An aspartate on a strand of the target, an N-acetyltransferase from a Methylobacteriaceae bacterium, stands out in this site: it is acidic, yet the starting nanobody's CDR3 loop meets it with hydrophobic side chains as well as hydrogen bonds. Around it lie aromatic strand residues, loops and arginine-bearing helices. Every structure and effect described here is predicted, and none comes from a binding measurement.

The target sequence is: MNGVSARPPCQASEREVRLSRHRYLIRPLLSADESGLVDMFSRSSPEDIRLRCLGTIKDFPHLAAKRLAGCDSTHEVALVAIDAEASGPGEIVGVVHLVDEPTEPGTAEFDIMVRTDMKGHGVGFQLMKDVLAQARRRGLKKIVGYVFYENRTMLLMASELGFGLEHVETGIVRVTAQL

The starting nanobody is: DVQLVESGGGLVQAGGSLRLSCAASGFAFSSYSMYWGRQAPGKGREWVSGIDSYDGDTAYASSVKGRFTISRDNAKNTLYLQMNNLKPEDTALYYCVKNLSLFPWGPELILLFGYWGQGTQVTVSS

Folding the sequences together gives this model.
């Protein structure tokens, strides 16, 4: 683990990205993003919200937003996509998150969520490209994620980005990228 | 590789208490919501409790609420279940469970897709 003693903080510079006719900003997640993340997760489908609630009144959007806003930049990377067509600070429309694997140096696990109404605009693909670039700059060698089998869009995107796909349980595909 | 090793089970009389432990390794424990599940003899798996990864917020199945307490020690990569006022219907193999996402999962996803340990037996005699 400590052979790569400390990873640099999340230091990705802010990048403007134009996808089709729509402009997005991709930047590191900031602790001040918590409320914007609550808004983004709250726009998930009712089924996605239901499946991720812990079985209490406390809902998934607040749990996920608090987790991300408190991430440890030493062992984690998080990028947000911002809708740059709006005036003002813009809305968070997607997030990608990497967490170091403590027992396998150079390996990290990722997860990604794009706002339901923004799917199909290429935001997810660009977030993944940018986080992979950050992973390479940090010296990571392998990225792993788990995707529901029925999530055809994510599986196709992972395949196009060069991830290998492996069914590991009924309904779950492990996606792996060598860097 | 992910390993979840449960301990602390045993035989206890109704009304008694037990504390279960789960030693976790092979993943970034503090980054994942963690859960307890159980399987009574001849029955399907049941979600028992969950605890989030950040703030320690907890949830419980209605059958155990008020009697069981889930907790975690991120410095020791250990999940706990304090079980009080045990009843014969709590007799089951108890499992430590991890989701496969950095986002929290609810009971349905845990029952379908969770990573379950080997289990520790709890037997409550009347």
């Amino acid at each position: 683990m400590n052979g790569v003693s400390a990873r640099p903080p999340c230091q990705a510079s802010e990048r403007e990205v134009r996808l089709s006719r729509h402009r997005y900003l991709i930047r590191p997640l900031l602790s001040a993003d918590e409320s914007g993340l609550v808004d983004m997760f709250s726009r998930s489908s009712p089924e996605d919200i239901r499946l991720r609630c812990l079985g209490t009144i406390k809902d998934f959007p607040h749990l996920a937003a608090k987790r991300l806003a408190g991430c440890d930049s030493t062992h984690e990377v998080a990028l947000v996509a911002i809708d740059a067509e709006a005036s003002g600070p813009g809305e968070i429309v997607g997030v990608v998150h990497l967490v170091d694997e403590p027992t396998e140096p150079g390996t990290a696990e990722f997860d990604i969520m794009v706002r339901t109404d923004m799917k199909g605009h290429g935001v997810g693909f660009q977030l993944m490209k940018d986080v992979l670039a950050q992973a390479r700059r940090r010296g990571l060698k392998k990225i792993v994620g788990y995707v529901f089998y029925e999530n055809r869009t994510m599986l196709l995107m992972a395949s196009e980005l060069g991830f290998g796909l492996e069914h590991v349980e009924t309904g779950i595909v492990r996606v792996t990228a060598q860097l | 590789d992910v390993q979840l090793v449960e301990s602390g089970g045993g035989l206890v009389q109704a009304g008694g208490s037990l504390r279960l432990s789960c030693a976790a390794s092979g993943f970034a424990f503090s980054s994942y919501s963690m859960y307890w599940g159980r399987q009574a003899p001849g029955k399907g798996r049941e979600w028992v409790s969950g605890i989030d990864s950040y703030d320690g917020d907890t949830a419980y199945a209605s059958s155990v609420k008020g009697r069981f307490t889930i907790s975690r020690d991120n410095a020791k990569n250990t999940l706990y279940l304090q079980m009080n006022n045990l009843k014969p219907e709590d007799t089951a193999l108890y499992y430590c469970v991890k989701n496969l996402s950095l986002f929290p999962w609810g009971p349905e996803l845990i029952l379908l897709f969770g990573y379950w340990g080997q289990g520790t037996q709890v037997t409550v005699s009347s």

Numbering runs sequentially along each chain, with no antibody scheme, which makes that aspartate target D111. Each variant carries binder substitutions made on the incumbent, the best design so far, and is compared with it.

D52Y, in CDR2, is predicted to bind far worse than the starting design. The original aspartate rests against target L63. Tyrosine keeps that contact and adds packing and a hydrogen bond to the backbone at target L54, while binder P104 loses target L63. The ring may crowd CDR3, but the contacts hardly explain so large a penalty.

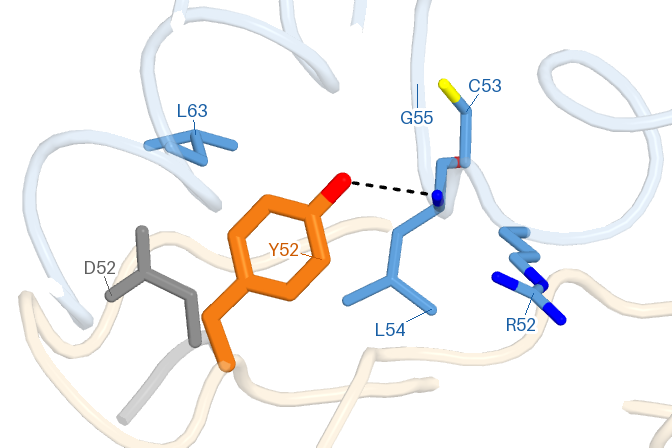
D52Y is shown near target L54, G55 and L63, with the old side chain gray, the new one orange and target residues blue. Each close-up shows one of several predicted models, with close polar atoms joined by dashes; a bond that most other predictions lack is treated as absent in the text.

L102R with L109D, both in CDR3, is disfavored by the calculation. Binder L102 lies against target H97, V99, F110 and D111; arginine retains V99 and forms hydrogen bonds with target D100 and E109. Binder D109 trades hydrophobic contact with target L51 for a salt bridge to target R50. Binder Y32, F103 and P104 also lose some packing, and this variant alone cannot assign the cost.

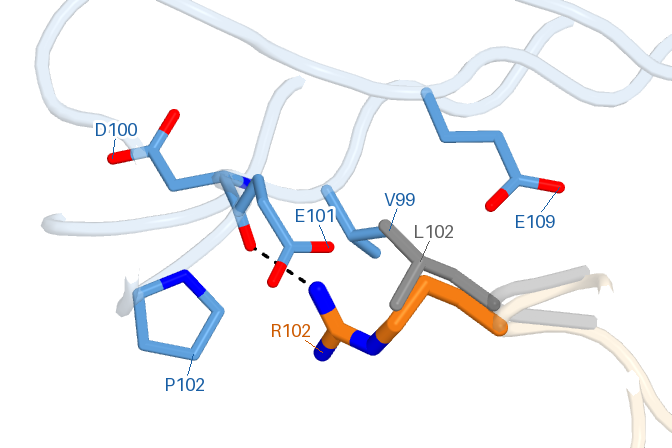
L102R appears beside target V99, D100 and E109, with the old binder laid onto the new pose.

Predicted affinity falls sharply with I51V in CDR2 and S101Y in CDR3. Binder I51 only grazes target L54, whereas binder S101 hydrogen-bonds to target D111. The variant has no reliable pose, so it is only an inference that tyrosine is too large for the serine's place.

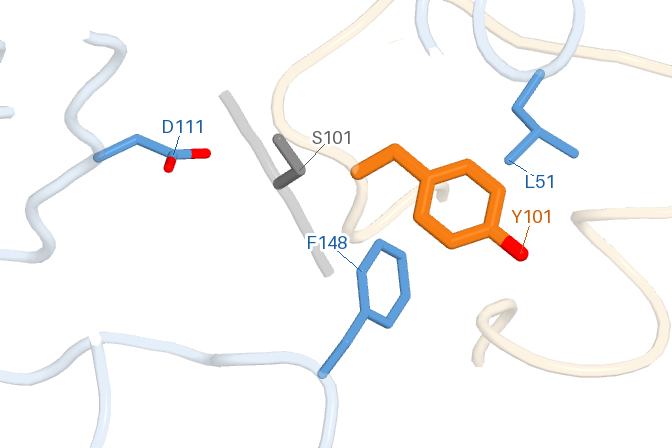
S101Y is laid onto the earlier design's pose, near target L51, D111 and F148.

With F27W in CDR1 and P104V in CDR3, the modelled interaction gets much weaker. Binder F27 just brushes target E101 and P102, while binder P104 sits against target F60 and L63. No dependable complex emerges. Proline restricts the backbone, so its loss may loosen CDR3, though the bulky tryptophan could also matter.

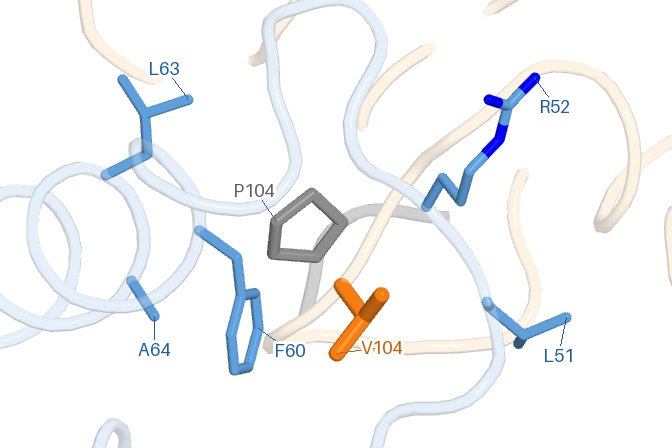
P104V is shown with target F60, L63 and A64.

Y54L in CDR2 plus F113W in CDR3 is computed to be strongly unfavorable. Binder Y54 lies along target K66, R67 and G70, and binder F113 covers target F148 and the stretch from T170 to I172. One substitution removes a flat ring and the other enlarges one, but the new placement is too uncertain to show which does harm.

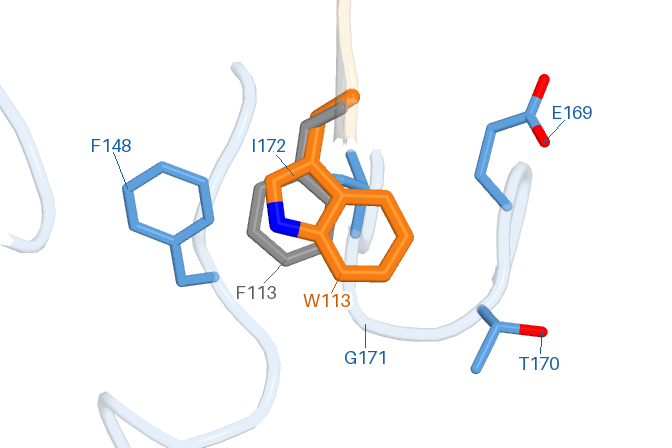
F113W is drawn beside target F148 and E169 through I172.

The calculation disfavors A28T in CDR1 combined with F103L in CDR3. Threonine keeps alanine's contact with target P102 and adds hydrogen bonds to target D100 and E101. Leucine stays against target F41, F60 and A64 and reaches L68, but loses phenylalanine's contacts with target D111 and M113. Poorer filling of this mostly hydrophobic pocket may outweigh the polar gains.

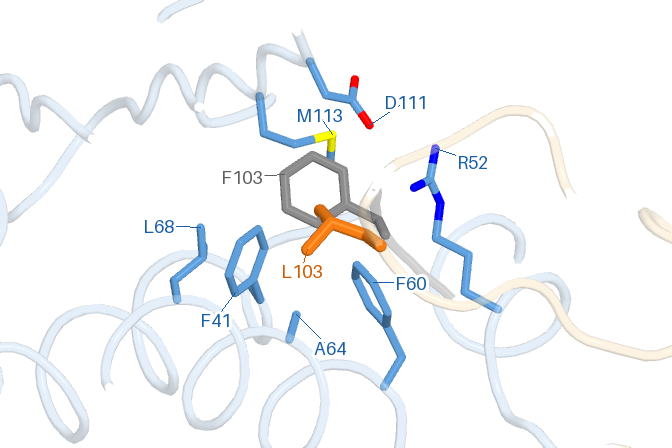
F103L is shown among target F41, F60, A64, L68, D111 and M113.

L102R paired with P104S is predicted to bind worse. In a different pose, the arginine leaves target H97, F110 and D111 and forms a salt bridge with target E76, but also approaches the like charge of target R67. Serine touches target L54 in place of proline's partners, F60 and L63. Repulsion and a more flexible loop are both plausible costs.

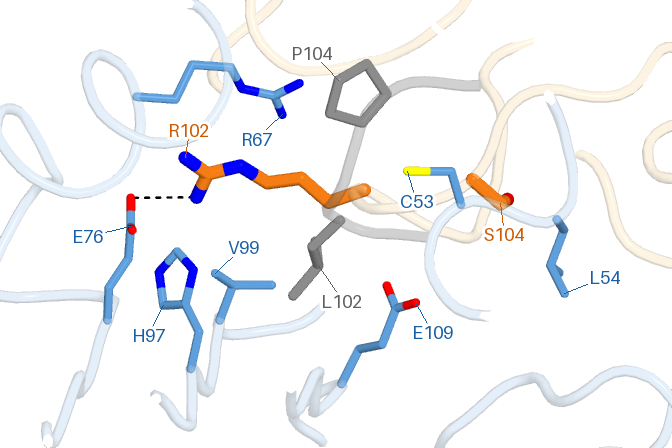
L102R and P104S appear with target L54, R67, E76, V99 and E109.

For D52M with F103Y, predicted affinity falls steeply. The incumbent's D52 touches target L63 and its F103 occupies the pocket by target F41 and F60; the variant cannot be placed with confidence. Burying a hydroxyl there could be costly, although methionine's share is unknown.

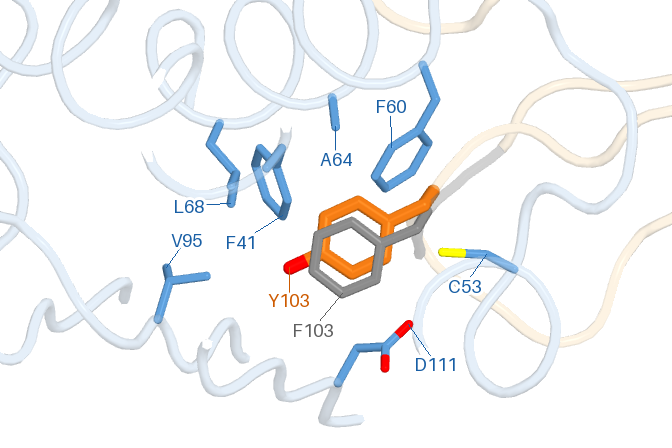
F103Y is drawn among target F41, F60, A64 and D111.

G50T in CDR2 together with L102E is strongly disfavored by the calculation. Binder G50 has no consistent target partner, while binder L102 lies against the strands bearing target V99 and D111. No trustworthy pose results. Glutamate would bring negative charge near target E109 and D111, and threonine may need room that glycine does not.

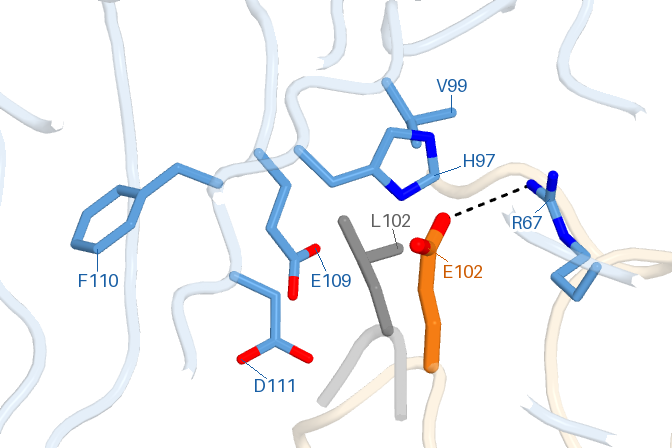
L102E is shown near target H97, V99, E109 and D111.

L102R alone is predicted to bind better, and becomes the incumbent. The pose shifts as arginine gives up target H97, F110 and D111 to lie along target V99 and P102. Its side chain hydrogen-bonds to the backbone of target D100, and its own backbone bonds to target E109. Binder Y32 switches from target E109 to E101, while binder S101 gains target E109 and Y146. A long, positive hydrogen-bond donor plausibly suits this acidic region. The result also implicates L109D and P104S in the earlier losses, at least alongside arginine.

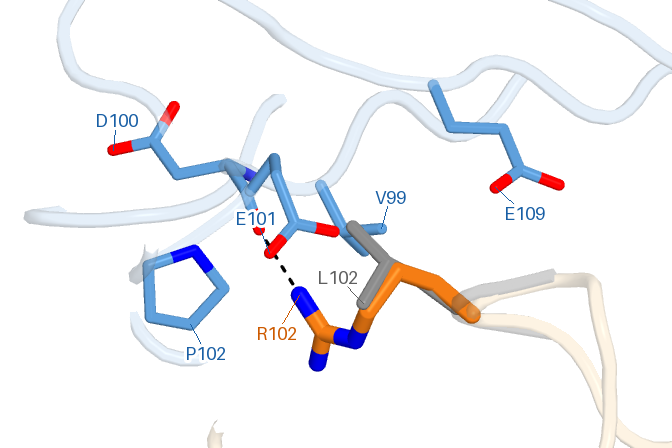
L102R appears with target V99, D100, P102 and E109, the old binder laid onto the new pose.

R102E makes the modelled interaction far weaker, leaving no credible pose. Glutamate cannot donate arginine's hydrogen bond to the backbone of target D100, and it is probably repelled by the surrounding acids. This agrees with the earlier glutamate variant, now with no second substitution to confuse matters.

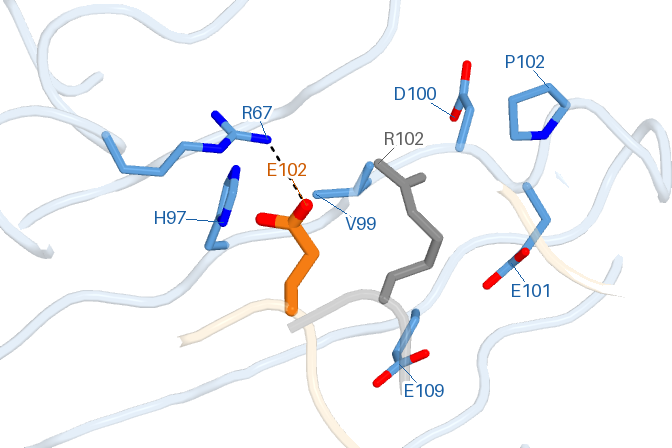
R102E is drawn beside target V99, D100, E101 and E109.

D52Y with L109Y is computed to be unfavorable. Binder D52 now only skims target L54, and its replacement reaches target L63. Binder Y109 keeps target F148 but exchanges L51 for L54 and G55. The pose shifts, and binder Y35 and A59 both lose target L54, suggesting that the larger rings displace existing packing.

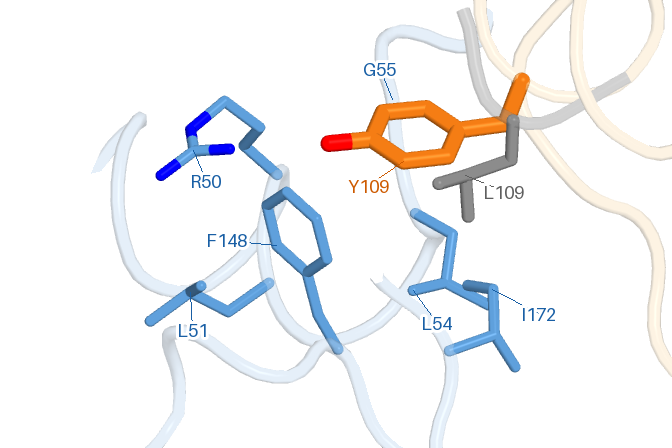
L109Y is shown with target L51, L54, G55 and F148.

Predicted affinity rises with Y35L in CDR1 and F113Y, and both are carried forward. Binder L35 gives up tyrosine's contact with target L54, which binder P107 now touches. Binder Y113 keeps phenylalanine's packing against target E169 and I172 and adds a hydrogen bond to the backbone of target T170. The gain, which could come from either substitution, survives the loss of the salt bridge between binder E108 and target R50.

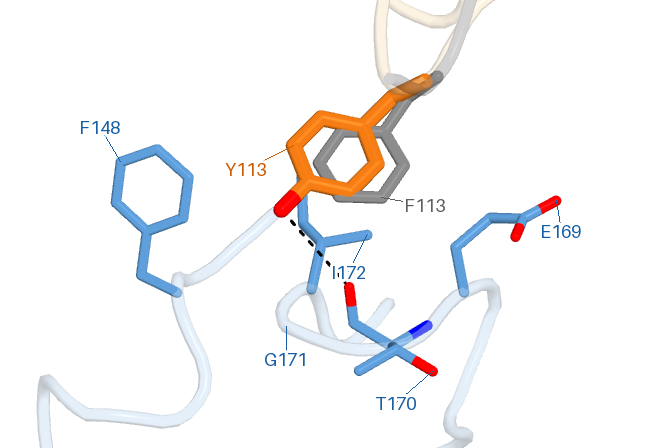
F113Y appears beside target E169, T170 and I172.

L100I with Y113T, both in CDR3, is favored by the calculation and gives the next incumbent. Isoleucine contacts target Y146 as leucine does, and threonine retains target E169 and I172 without the bond to T170. Farther along the loop, binder P104 gains a backbone hydrogen bond with target C53. Binder W105 leaves target I172 to pack against target L51 and bond to its backbone, as binder G106 loses its own bond there. The two beta-branched residues may help by reseating CDR3, but their effects are not separated.

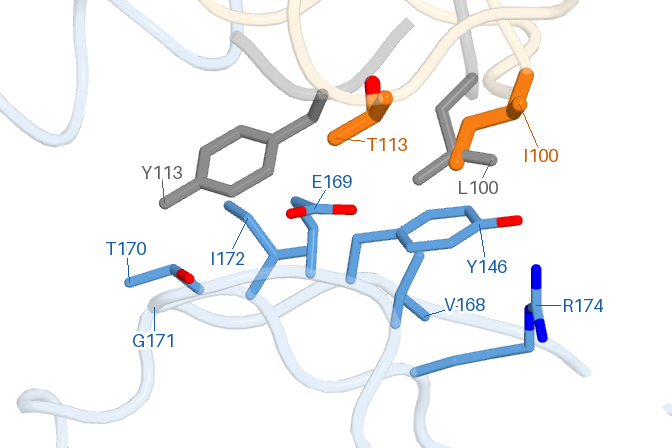
Y113T and L100I are drawn with target Y146, E169, T170 and I172.

With G50S, the modelled interaction gets weaker. Glycine lightly touches target L54, and serine finds no stable partner. Binder A59 loses target L54, binder R102 loses target P102, and binder P104 loses its bond to target C53, despite new CDR2 contacts with target K66. Even a small side chain here seems to disturb its neighbors.

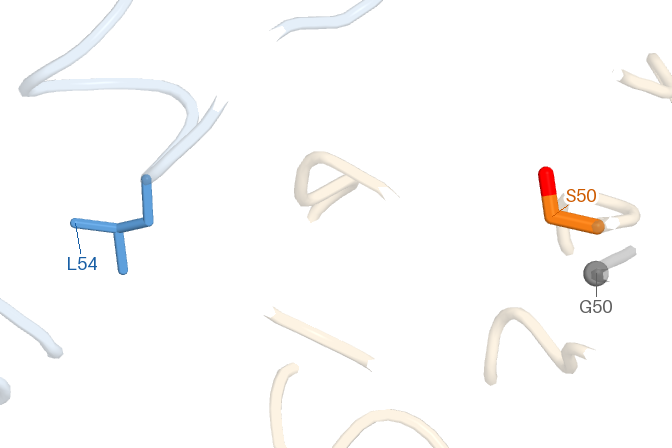
G50S is shown next to target L54.

Y54W with R102L is predicted to bind much worse. Tryptophan extends tyrosine's contact with target R67 to L63 and K66. Leucine recovers its original strand contacts but forfeits the hydrogen bonds to target D100 and E109, and the pose changes. Losing arginine is a likely cost, given its benefit alone, though tryptophan may contribute.

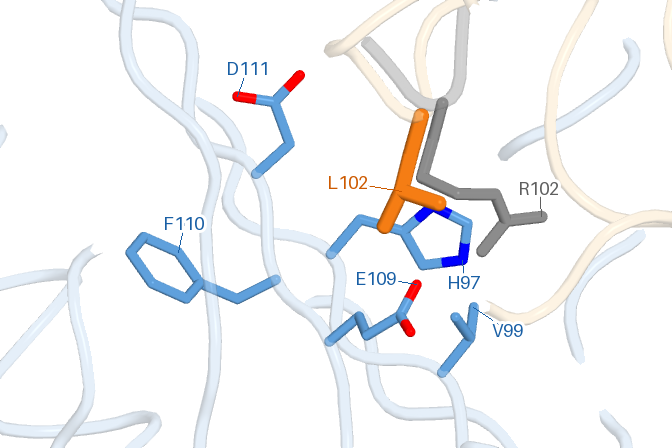
R102L appears with target H97, V99, F110 and D111, the old binder laid onto the new pose.

The best design overall carries Y35L, L100I, L102R and F113T relative to the start. It is predicted to bind far better than the starting nanobody, and its interface is modelled with confidence.

Its sequence is: DVQLVESGGGLVQAGGSLRLSCAASGFAFSSYSMLWGRQAPGKGREWVSGIDSYDGDTAYASSVKGRFTISRDNAKNTLYLQMNNLKPEDTALYYCVKNISRFPWGPELILLTGYWGQGTQVTVSS

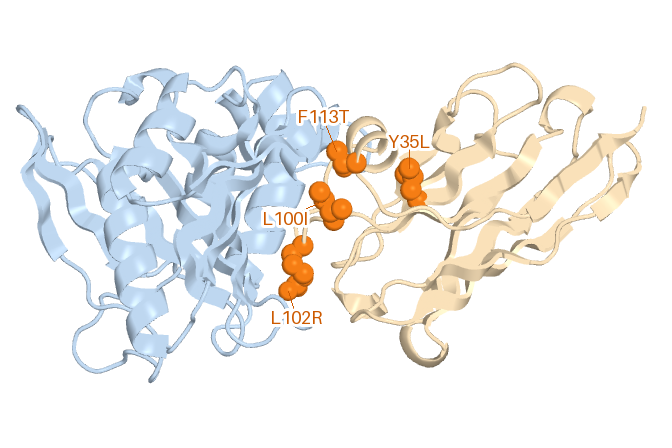
The whole final complex is shown with the target pale blue, the binder pale orange and the side chains that differ from the start as orange spheres.

Against this target, the predictions favor an interface carried mainly by CDR3. The clearest preference is for arginine at binder position 102, reaching the backbone of target D100 amid acidic residues. Beside it, the small, polar binder S101 bonds to target E109, and the aromatic binder F103 ends up on the strand surface around target H97, V99 and D111 that binder L102 covers at the start. Binder P104, W105 and G106 hydrogen-bond to the target backbone between R50 and L54.

The favored design also places aliphatic side chains at binder 100, against target Y146, and binder 109, against target L51, F148 and I172. Binder 113 accommodates tyrosine or threonine beside target E169 and I172, each tested with a second substitution. Outside CDR3, binder Y32 bonds to target E101, and binder Y54 leans on target R67.

The calculation argues most directly against glutamate at binder 102, tyrosine at 52 and serine in place of glycine at 50. Paired substitutions suggest, less firmly, leaving binder Y54, S101, F103, P104 and L109 alone. Extra local contacts often come with losses elsewhere, so the predictions favor side chains that suit the seating of the whole loop over added bulk.